# Side-chain replacements in a nanobody modelled against ClpS

The target was the ATP-dependent Clp protease adaptor ClpS, from the Bacteroidota/Chlorobiota group, and the binder was a nanobody (VHH).

Target sequence: MSEDEPKPDSTQVAEPLVDEEVDTGTSTRFQARVILYNDDFHSFDEVIGQLIKALNCSTQRAVYLTMKAHSEGKAEVFKGTYARCIRVSSILEEIALRTEIVY

Starting nanobody: DVQLVESGGGLVQAGGSLGLSCAASGTIISGNVIGWYRQAPGKQREMVATSLSDGTLFYADSAKGRFTISRDNAKNTVYLQMNSLKPEDTAVYYCNYIKFIGEYDYKSYWGQGTQVTVSS

Predicted starting complex, target first:
């Protein structure tokens, strides 16, 4: 029996639950970010490739993020839930890139 | 098939200026990424300046305020104007080109390099 609760007012199906989960640290976790730090040990091709793997983003986006991290010392490469940020950070760190998850 | 030919390197006195160019053939640089890297003896290759496909420019800290990257898409050429040169700018300067292949792939190409020597 798929639960047939009367559907609540179907105002904003996609967003209301996320907003209502912002009543403590939960909201902070939905707005977590992954920061990639510059280093002098990786080639740009290695960083670009790992960003595409971690983010499933376009190559143009990966090139931008790589150059930004190099030029400015760091770049925010991803924003999402804490669980997604952990996954992104883990993939980036497979090749020893330096990352940080911040709120 | 893609070729990048740098020119404009040479010997220059400290405080002087030098303009580099990189002519691309076998490709159209518009919509792609092209820029300049350099490698001094005993050091790792470093980015100097990069022009992104949307016109965004990035400069290394050592280049800001002294170097200007520009491109002429009609001539399929990228330039690096270097002013106020210092002995620390002595290096081989390489043109680097990133050609996007669809949305999720790319190829990277390098020129042979041009020597810049800045004497004190």
């Amino acid at each position: 029996m798929s639960e047939d609760e009367p559907k609540p007012d179907s105002t904003q199906v996609a967003e209301p639950l996320v907003d209502e989960e912002v009543d403590t640290g939960t909201s902070t976790r939905f707005q977590a970010r992954v920061i990639l730090y510059n280093d002098d040990f990786h080639s740009f091709d290695e960083v670009i490739g790992q960003l595409i793997k971690a983010l499933n983003c376009s190559t143009q986006r990966a090139v931008y993020l790589t150059m930004k991290a190099h030029s400015e010392g760091k770049a925010e490469v991803f924003k999402g839930t804490y669980a997604r940020c952990i996954r992104v950070s883990s993939i980036l760190e497979e090749i020893a890139l330096r990352t940080e998850i911040v709120y | 098939d893609v070729q990048l030919v740098e020119s404009g390197g040479g010997l220059v006195q400290a405080g002087g200026s030098l303009g580099l160019s990189c002519a691309a053939s076998g490709t159209i640089i518009s919509g792609n990424v092209i820029g300049w890297y350099r490698q001094a003896p005993g050091k790792q290759r470093e980015m100097v300046a990069t022009s992104l496909s949307d016109g965004t420019l990035f400069y290394a800290d050592s280049a800001k305020g002294r170097f200007t990257i520009s491109r002429d898409n009609a001539k399929n050429t990228v330039y690096l104007q270097m002013n106020s040169l210092k002995p620390e700018d002595t290096a081989v300067y390489y043109c680097n080109y990133i050609k996007f292949i669809g949305e999720y792939d790319y190829k990277s190409y390098w020129g042979q390099g041009t020597q810049v020597t800045v004497s004190s």

The site lay mainly on ClpS helices spanning Phe44 to Ile52 and Thr59 to Ser71, with the loop between them. The nanobody's CDR3 covered the region around target Asp45, Ile48 and Thr59, its CDR2 lay along target Tyr64 to Ser71, and its framework met target Phe44 and His70. Numbering is sequential along each chain, with no antibody scheme applied.

None of these nanobodies was made or assayed, so every structure and outcome is a prediction. In each round a script altered the best design so far, the incumbent, and the variant was compared with it.

## 1. Gly102Ser and Tyr106Trp

Replacing Gly102 with serine and Tyr106 with tryptophan, both in CDR3, made the design rank far worse. Gly102 had made no lasting contact with ClpS, whereas Tyr106 had hydrogen-bonded to target Asp45 and rested against Asp45, Ile48 and Thr59. The variant could not be placed on the target with confidence. The loop may have needed glycine's flexibility, or the larger ring may have fitted poorly here, but this round could not separate the two.

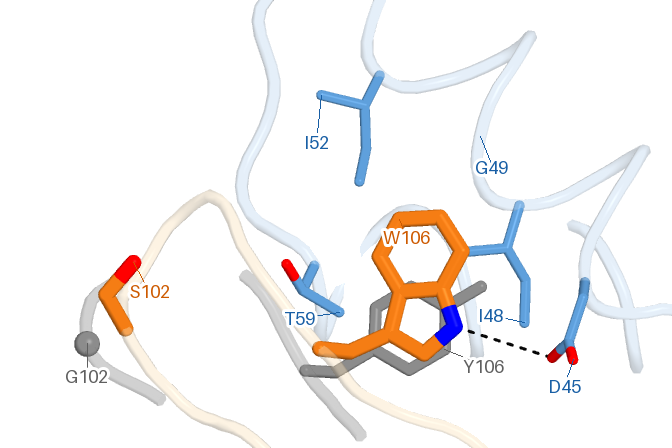
Gly102Ser and Tyr106Trp near target Asp45, Ile48, Ile52 and Thr59, with old side chains in gray, new ones in orange and target residues in blue. In every panel, a dashed line is a polar contact in that particular model; a bond that most other predictions lack is treated as absent in the text.

## 2. Phe100Ile

Phe100Ile, in CDR3, ranked worse. The phenylalanine had lain against target Thr59, Gln60 and Val63, and with isoleucine the model found no reliable binding arrangement. Both residues are hydrophobic, so shape probably mattered: a flat ring can cover a stretch of helix that a shorter, branched side chain cannot.

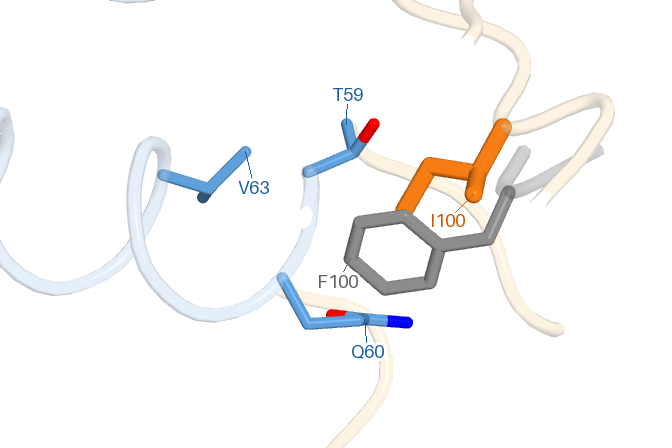
Phe100Ile beside target Thr59, Gln60 and Val63.

## 3. Asp105Ser

With Asp105Ser in CDR3, the ranking was essentially unchanged. Aspartate and serine both allowed the same backbone hydrogen bond to target Thr59, which suggests that the negative charge contributed little. The starting design remained the incumbent.

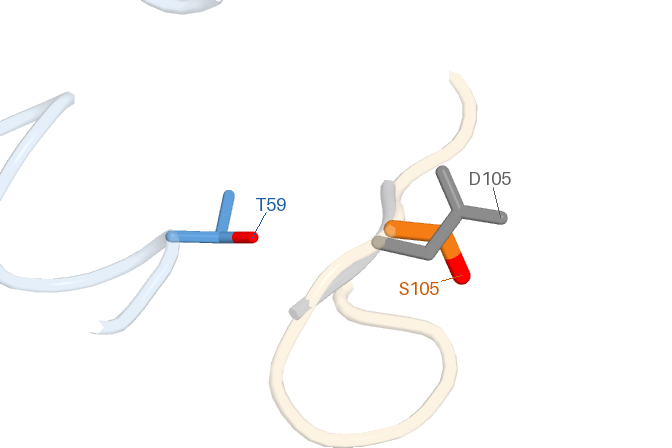
Asp105Ser next to target Thr59.

## 4. Asp105Ser and Tyr106Trp

The calculation favored Asp105Ser combined with Tyr106Trp, and this variant became the incumbent. Ser105 kept the backbone hydrogen bond to target Thr59 and added contact with Val13. Trp106 retained the tyrosine's contacts with target Asp45, Ile48 and Thr59, including a hydrogen bond to Asp45. It also reached Ile52, Gln12 and Ala14, and its backbone bonded to that of Gln12. Nearby, binder Tyr104 met target Ile52, and binder Ser108 hydrogen-bonded to target Asp45.

An indole offers more nonpolar surface than tyrosine while still donating a hydrogen bond, and here it appeared to bridge the helical site and the N-terminal segment of ClpS. Since Ser105 alone had been neutral, tryptophan probably supplied the gain, although it may have needed the serine beside it.

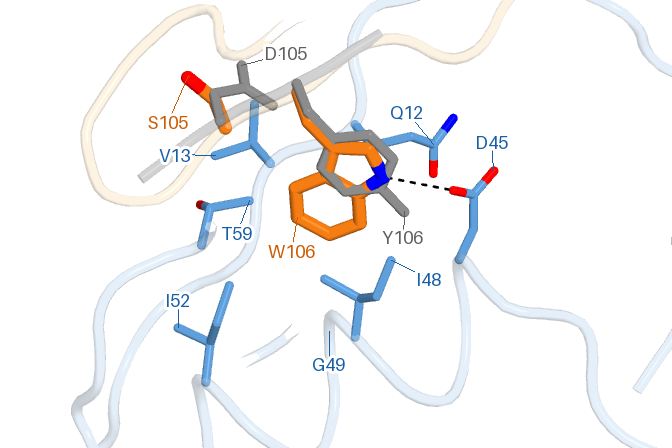
Asp105Ser and Tyr106Trp among target Gln12, Val13, Asp45, Ile48, Ile52 and Thr59, with the old binder laid onto the new pose.

## 5. Tyr59Phe

Tyr59Phe, in CDR2, was strongly disfavored by the calculation. The position's backbone hydrogen bond to target Ser71 survived, so the contacts did not explain the drop. The missing hydroxyl may have had a role within the nanobody itself.

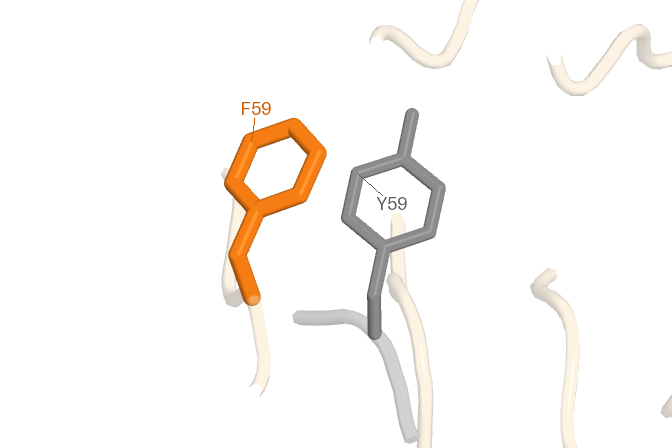
Tyr59Phe, with no target residue close enough to be drawn.

## 6. Tyr109Ile

Exchanging Tyr109 in CDR3 for isoleucine ranked far worse. Neither residue touched ClpS consistently, and the variant even gained contacts, between binder Met47 and target Phe44 and between binder Ile98 and target Val63. These changes did not account for the result, though the aromatic ring may have supported the base of the loop.

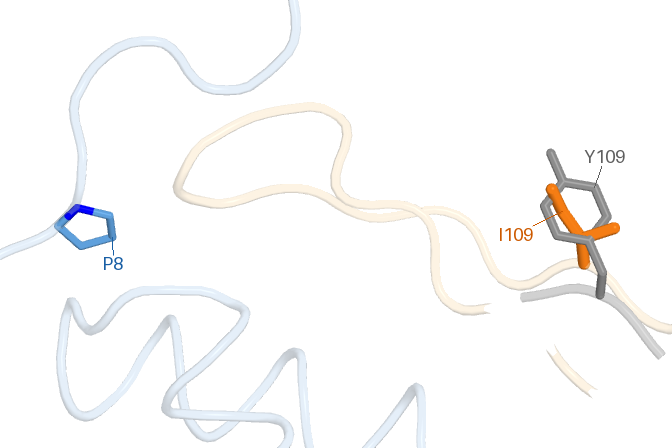
Tyr109Ile near target Pro8.

## 7. Ile101Leu

The CDR3 replacement Ile101Leu ranked about level with the incumbent and was not kept. Isoleucine had stayed largely clear of ClpS, while leucine reached target Thr11. Moving the branch point apparently preserved the loop, but the extra contact brought no predicted benefit.

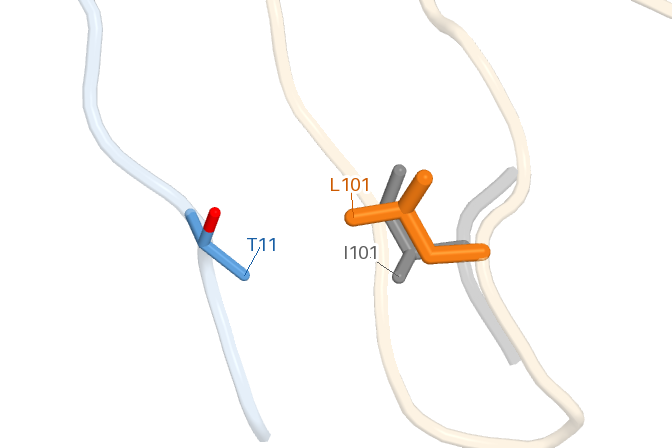
Ile101Leu beside target Thr11.

## 8. Ile28Asp

Ile28Asp, in CDR1, ranked better and was carried forward with Ser105 and Trp106. Neither side chain at position 28 engaged the target. Elsewhere, binder Tyr37 gained contact with target Glu3, while binder Val33 lost target Val63 and binder Glu103 lost target Ser58. The contacts offered no clear explanation. Aspartate may have suited a solvent-facing position or shifted the neighboring loops.

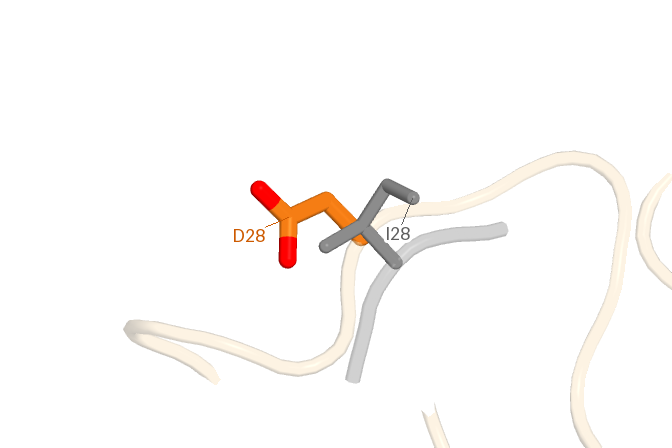
Ile28Asp, with no target residue near enough to be shown.

## 9. Phe100Leu and Gly102Arg

Together, the CDR3 replacements Phe100Leu and Gly102Arg ranked far worse. In the incumbent, Phe100 covered target Thr59, Gln60 and Val63, and Gly102 only grazed Thr59. The variant had no dependable modelled position on ClpS. Losing the ring echoed round 2, but a long, charged side chain in place of glycine could also have disturbed the loop.

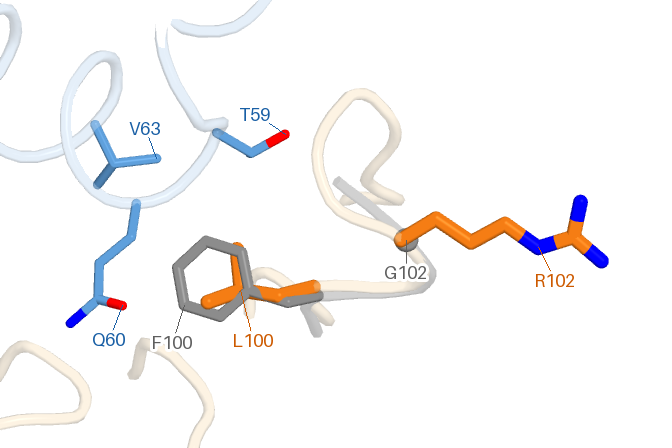
Phe100Leu and Gly102Arg near target Thr59, Gln60 and Val63.

## 10. Tyr104Gly and Tyr109Arg

The calculation heavily disfavored Tyr104Gly paired with Tyr109Arg, both in CDR3. By this stage Tyr104 lay against target Pro16 and Ile52, hydrogen-bonded to Asn56 and paired its backbone with that of Ala14. Tyr109 touched target Asp9. The variant's placement was too uncertain to read contacts from.

Glycine would remove a ring linking two parts of ClpS and loosen the backbone. However, losing Tyr109 had already been costly on its own, so either replacement could have been responsible.

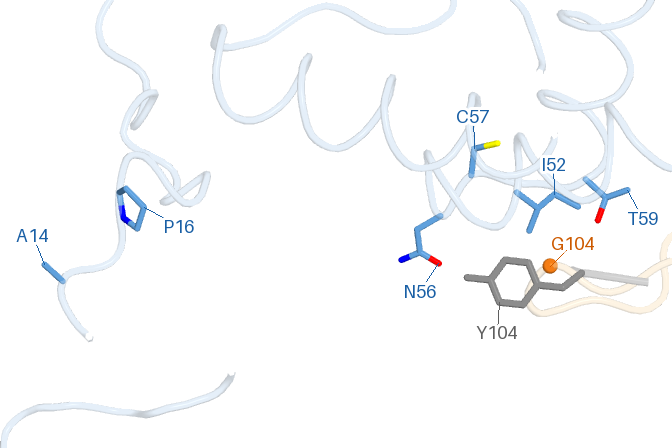
Tyr104Gly among target Ala14, Pro16, Ile52 and Asn56.

## 11. Lys107Arg

Lys107Arg, in CDR3, made no appreciable difference to the ranking, and lysine stayed. Both side chains ran along target Asp9, Ser10 and Thr11. A long, positively charged residue plausibly suits this acidic, polar stretch, with little preference for the particular end group.

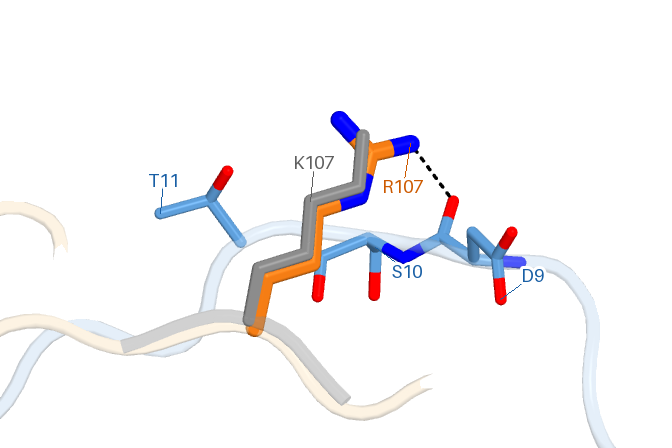
Lys107Arg alongside target Asp9, Ser10 and Thr11.

## 12. Tyr59Phe and Phe100Asp

A variant carrying Tyr59Phe in CDR2 and Phe100Asp in CDR3 ranked far worse. Tyr59 had made the backbone hydrogen bond to target Ser71, and Phe100 had covered target Thr59, Gln60 and Val63. No convincing complex emerged after the change. A small, charged residue seems a poor partner for Val63, but Tyr59Phe had been damaging alone, so the aspartate's share was unknown.

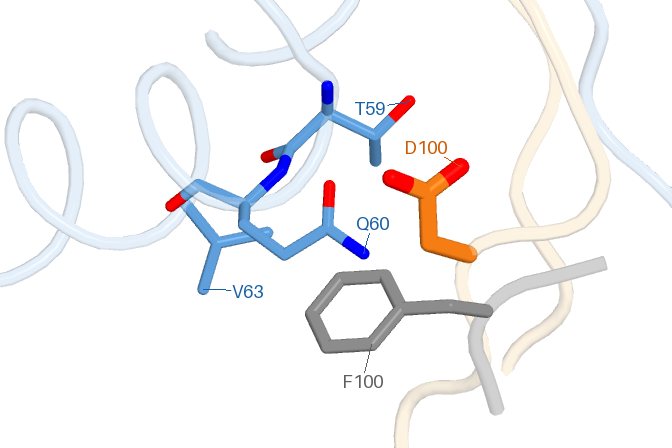
Phe100Asp near target Thr59, Gln60 and Val63, with the variant laid onto the earlier design's pose.

## 13. Leu52Ile and Gly102Asp

Leu52Ile in CDR2 with Gly102Asp in CDR3 was strongly disfavored. Local contacts hardly changed: position 52 still met target Tyr64, and position 102 still brushed target Thr59. Further away, binder Tyr104 lost its hydrogen bond to target Asn56, and binder Gln44 and Trp110 lost contact with target Ser2 and Pro6, respectively. New contacts, including a backbone bond between binder Ser108 and target Ser10, evidently did not compensate.

Every variant lacking Gly102 had now fared badly, which hinted that the loop needed glycine there. Each had also carried another replacement, so this remained an inference.

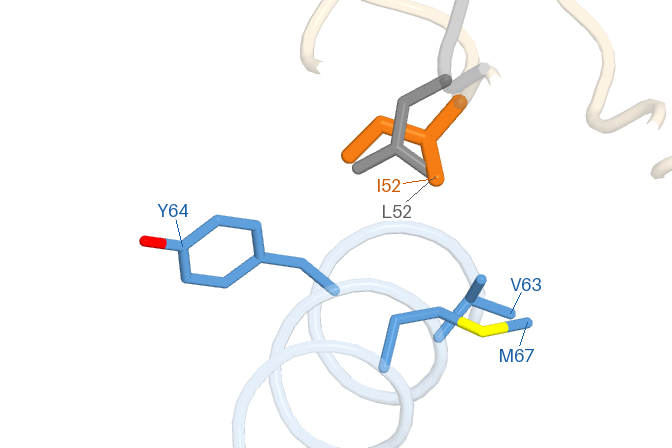
Leu52Ile beside target Val63, Tyr64 and Met67.

## 14. Thr50His

Thr50His, in CDR2, ranked about the same and was not adopted. Histidine sat against target Met67 as threonine had, suggesting room for a larger polar side chain. Some framework contacts lapsed, namely those of binder Tyr37, Gln44 and Arg45 with target Phe44, Ser2 and Glu3, respectively, without evident cost.

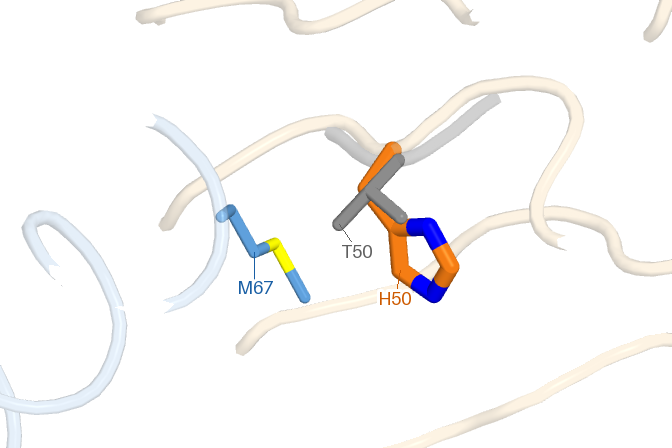
Thr50His against target Met67.

## 15. Trp106Tyr and Tyr109His

Restoring tyrosine through Trp106Tyr, together with Tyr109His, ranked far worse. Tyr106 kept the hydrogen bond to target Asp45 and the contacts with Ile48 and Thr59, but no longer reached Gln12, Ala14 or Ile52. His109 lost touch with target Asp9, and the framework gave up contacts with target Ser2 and Glu3. Binder Glu103 and Tyr104 regained their original contacts with target Ser58 and Cys57.

This largely reversed the changes of round 4, consistent with tryptophan holding the N-terminal segment of ClpS. His109 may have contributed to the drop as well.

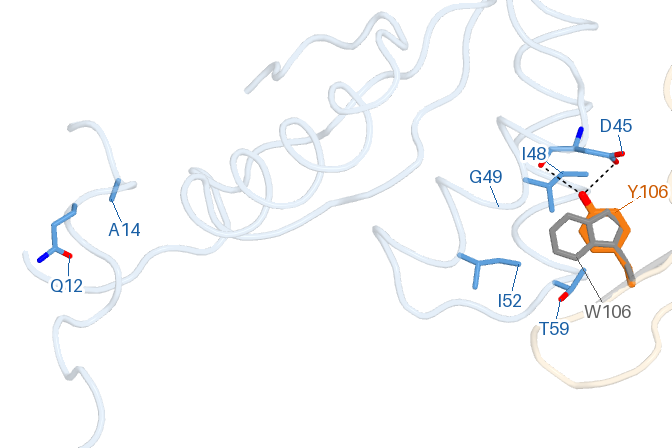
Trp106Tyr among target Gln12, Ala14, Asp45, Ile48, Ile52 and Thr59.

## 16. Thr50Ile and Trp106Gln

Thr50Ile in CDR2 and Trp106Gln in CDR3 were jointly disfavored by a wide margin. Thr50 had touched target Met67, and Trp106 had spanned target Gln12, Ala14, Asp45, Ile48, Ile52 and Thr59. The model could not settle on a position for the variant. Glutamine can donate a hydrogen bond but lacks the indole's broad nonpolar face, making it the likelier cause, although Ile50 was never tried alone.

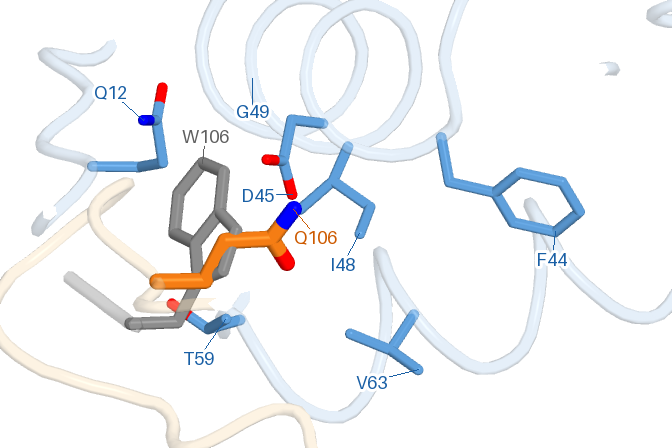
Trp106Gln near target Gln12, Asp45, Ile48 and Thr59, with the variant superimposed on the earlier design's pose.

## 17. Glu103Ile

On its own, Glu103Ile in CDR3 ranked far worse. Glu103 had been tied to target Thr59 by backbone hydrogen bonding, and the isoleucine variant gave no trustworthy complex. Such bonds depend on local geometry, which a β-branched side chain may have distorted. Losing the polar carboxylate could also have mattered.

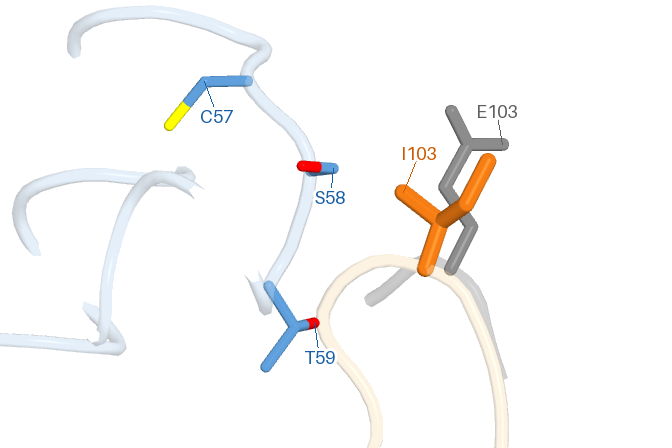
Glu103Ile near target Cys57, Ser58 and Thr59, with the variant laid onto the earlier design's pose.

## 18. Tyr59His

Tyr59His, in CDR2, left the ranking roughly where it was, so the incumbent stood. The backbone hydrogen bond to target Ser71 persisted, while some framework contacts with target Ser2 and Glu3 disappeared. Since histidine was tolerated and phenylalanine was not, this position may prefer a ring with a polar group, for reasons the contacts did not reveal.

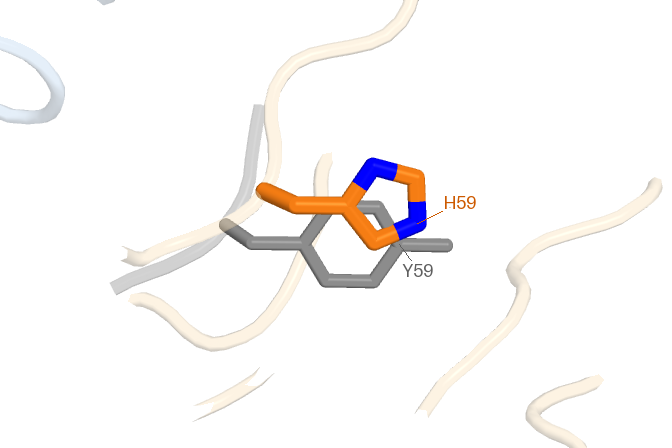
Tyr59His, with no target residue within drawing range.

## The resulting design and what ClpS asks of a binder

The best design was the one from round 8, carrying Ile28Asp, Asp105Ser and Tyr106Trp. It ranked far better than the start, and its predicted interface was moderately confident.

Final nanobody: DVQLVESGGGLVQAGGSLGLSCAASGTDISGNVIGWYRQAPGKQREMVATSLSDGTLFYADSAKGRFTISRDNAKNTVYLQMNSLKPEDTAVYYCNYIKFIGEYSWKSYWGQGTQVTVSS

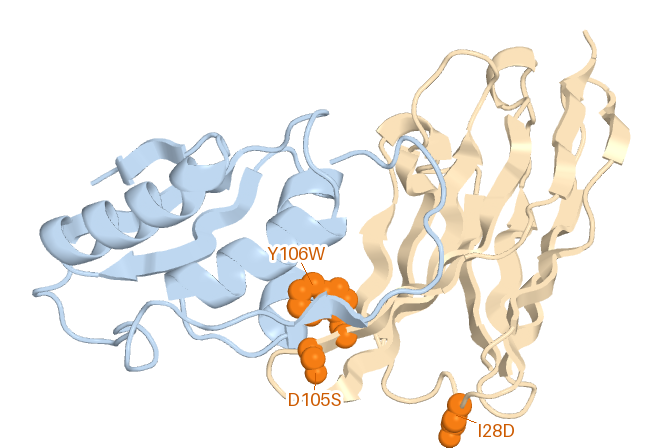
The whole final complex, with ClpS in pale blue, the nanobody in pale orange and the side chains that differ from the start as orange spheres.

The predictions favored an interface led by aromatic residues in CDR3. Binder position 106 did best with tryptophan, alongside Ser105, bonding to target Asp45 and bridging Ile48 and Ile52 to Gln12 and Ala14. Position 100 preferred phenylalanine over target Thr59, Gln60 and Val63. Tyr104 reached target Pro16, Ile52 and Asn56, though its contribution was never isolated, and position 107 accepted either lysine or arginine near target Asp9.

In CDR2, Leu52 and Phe58 supplied nonpolar contact with the ClpS helix around Tyr64, while position 50 accepted threonine or histidine against target Met67. Framework contacts with the extreme N-terminus of ClpS seemed more dispensable. Away from the target, the calculation favored aspartate over isoleucine at binder position 28.

The predictions argued against isoleucine at binder positions 100, 103 or 109, against phenylalanine at 59 and, less certainly, against replacing Gly102 or shrinking Trp106. They favored preserving the shape of CDR3 and its backbone bonds to ClpS, even at positions whose side chains hardly touched the target.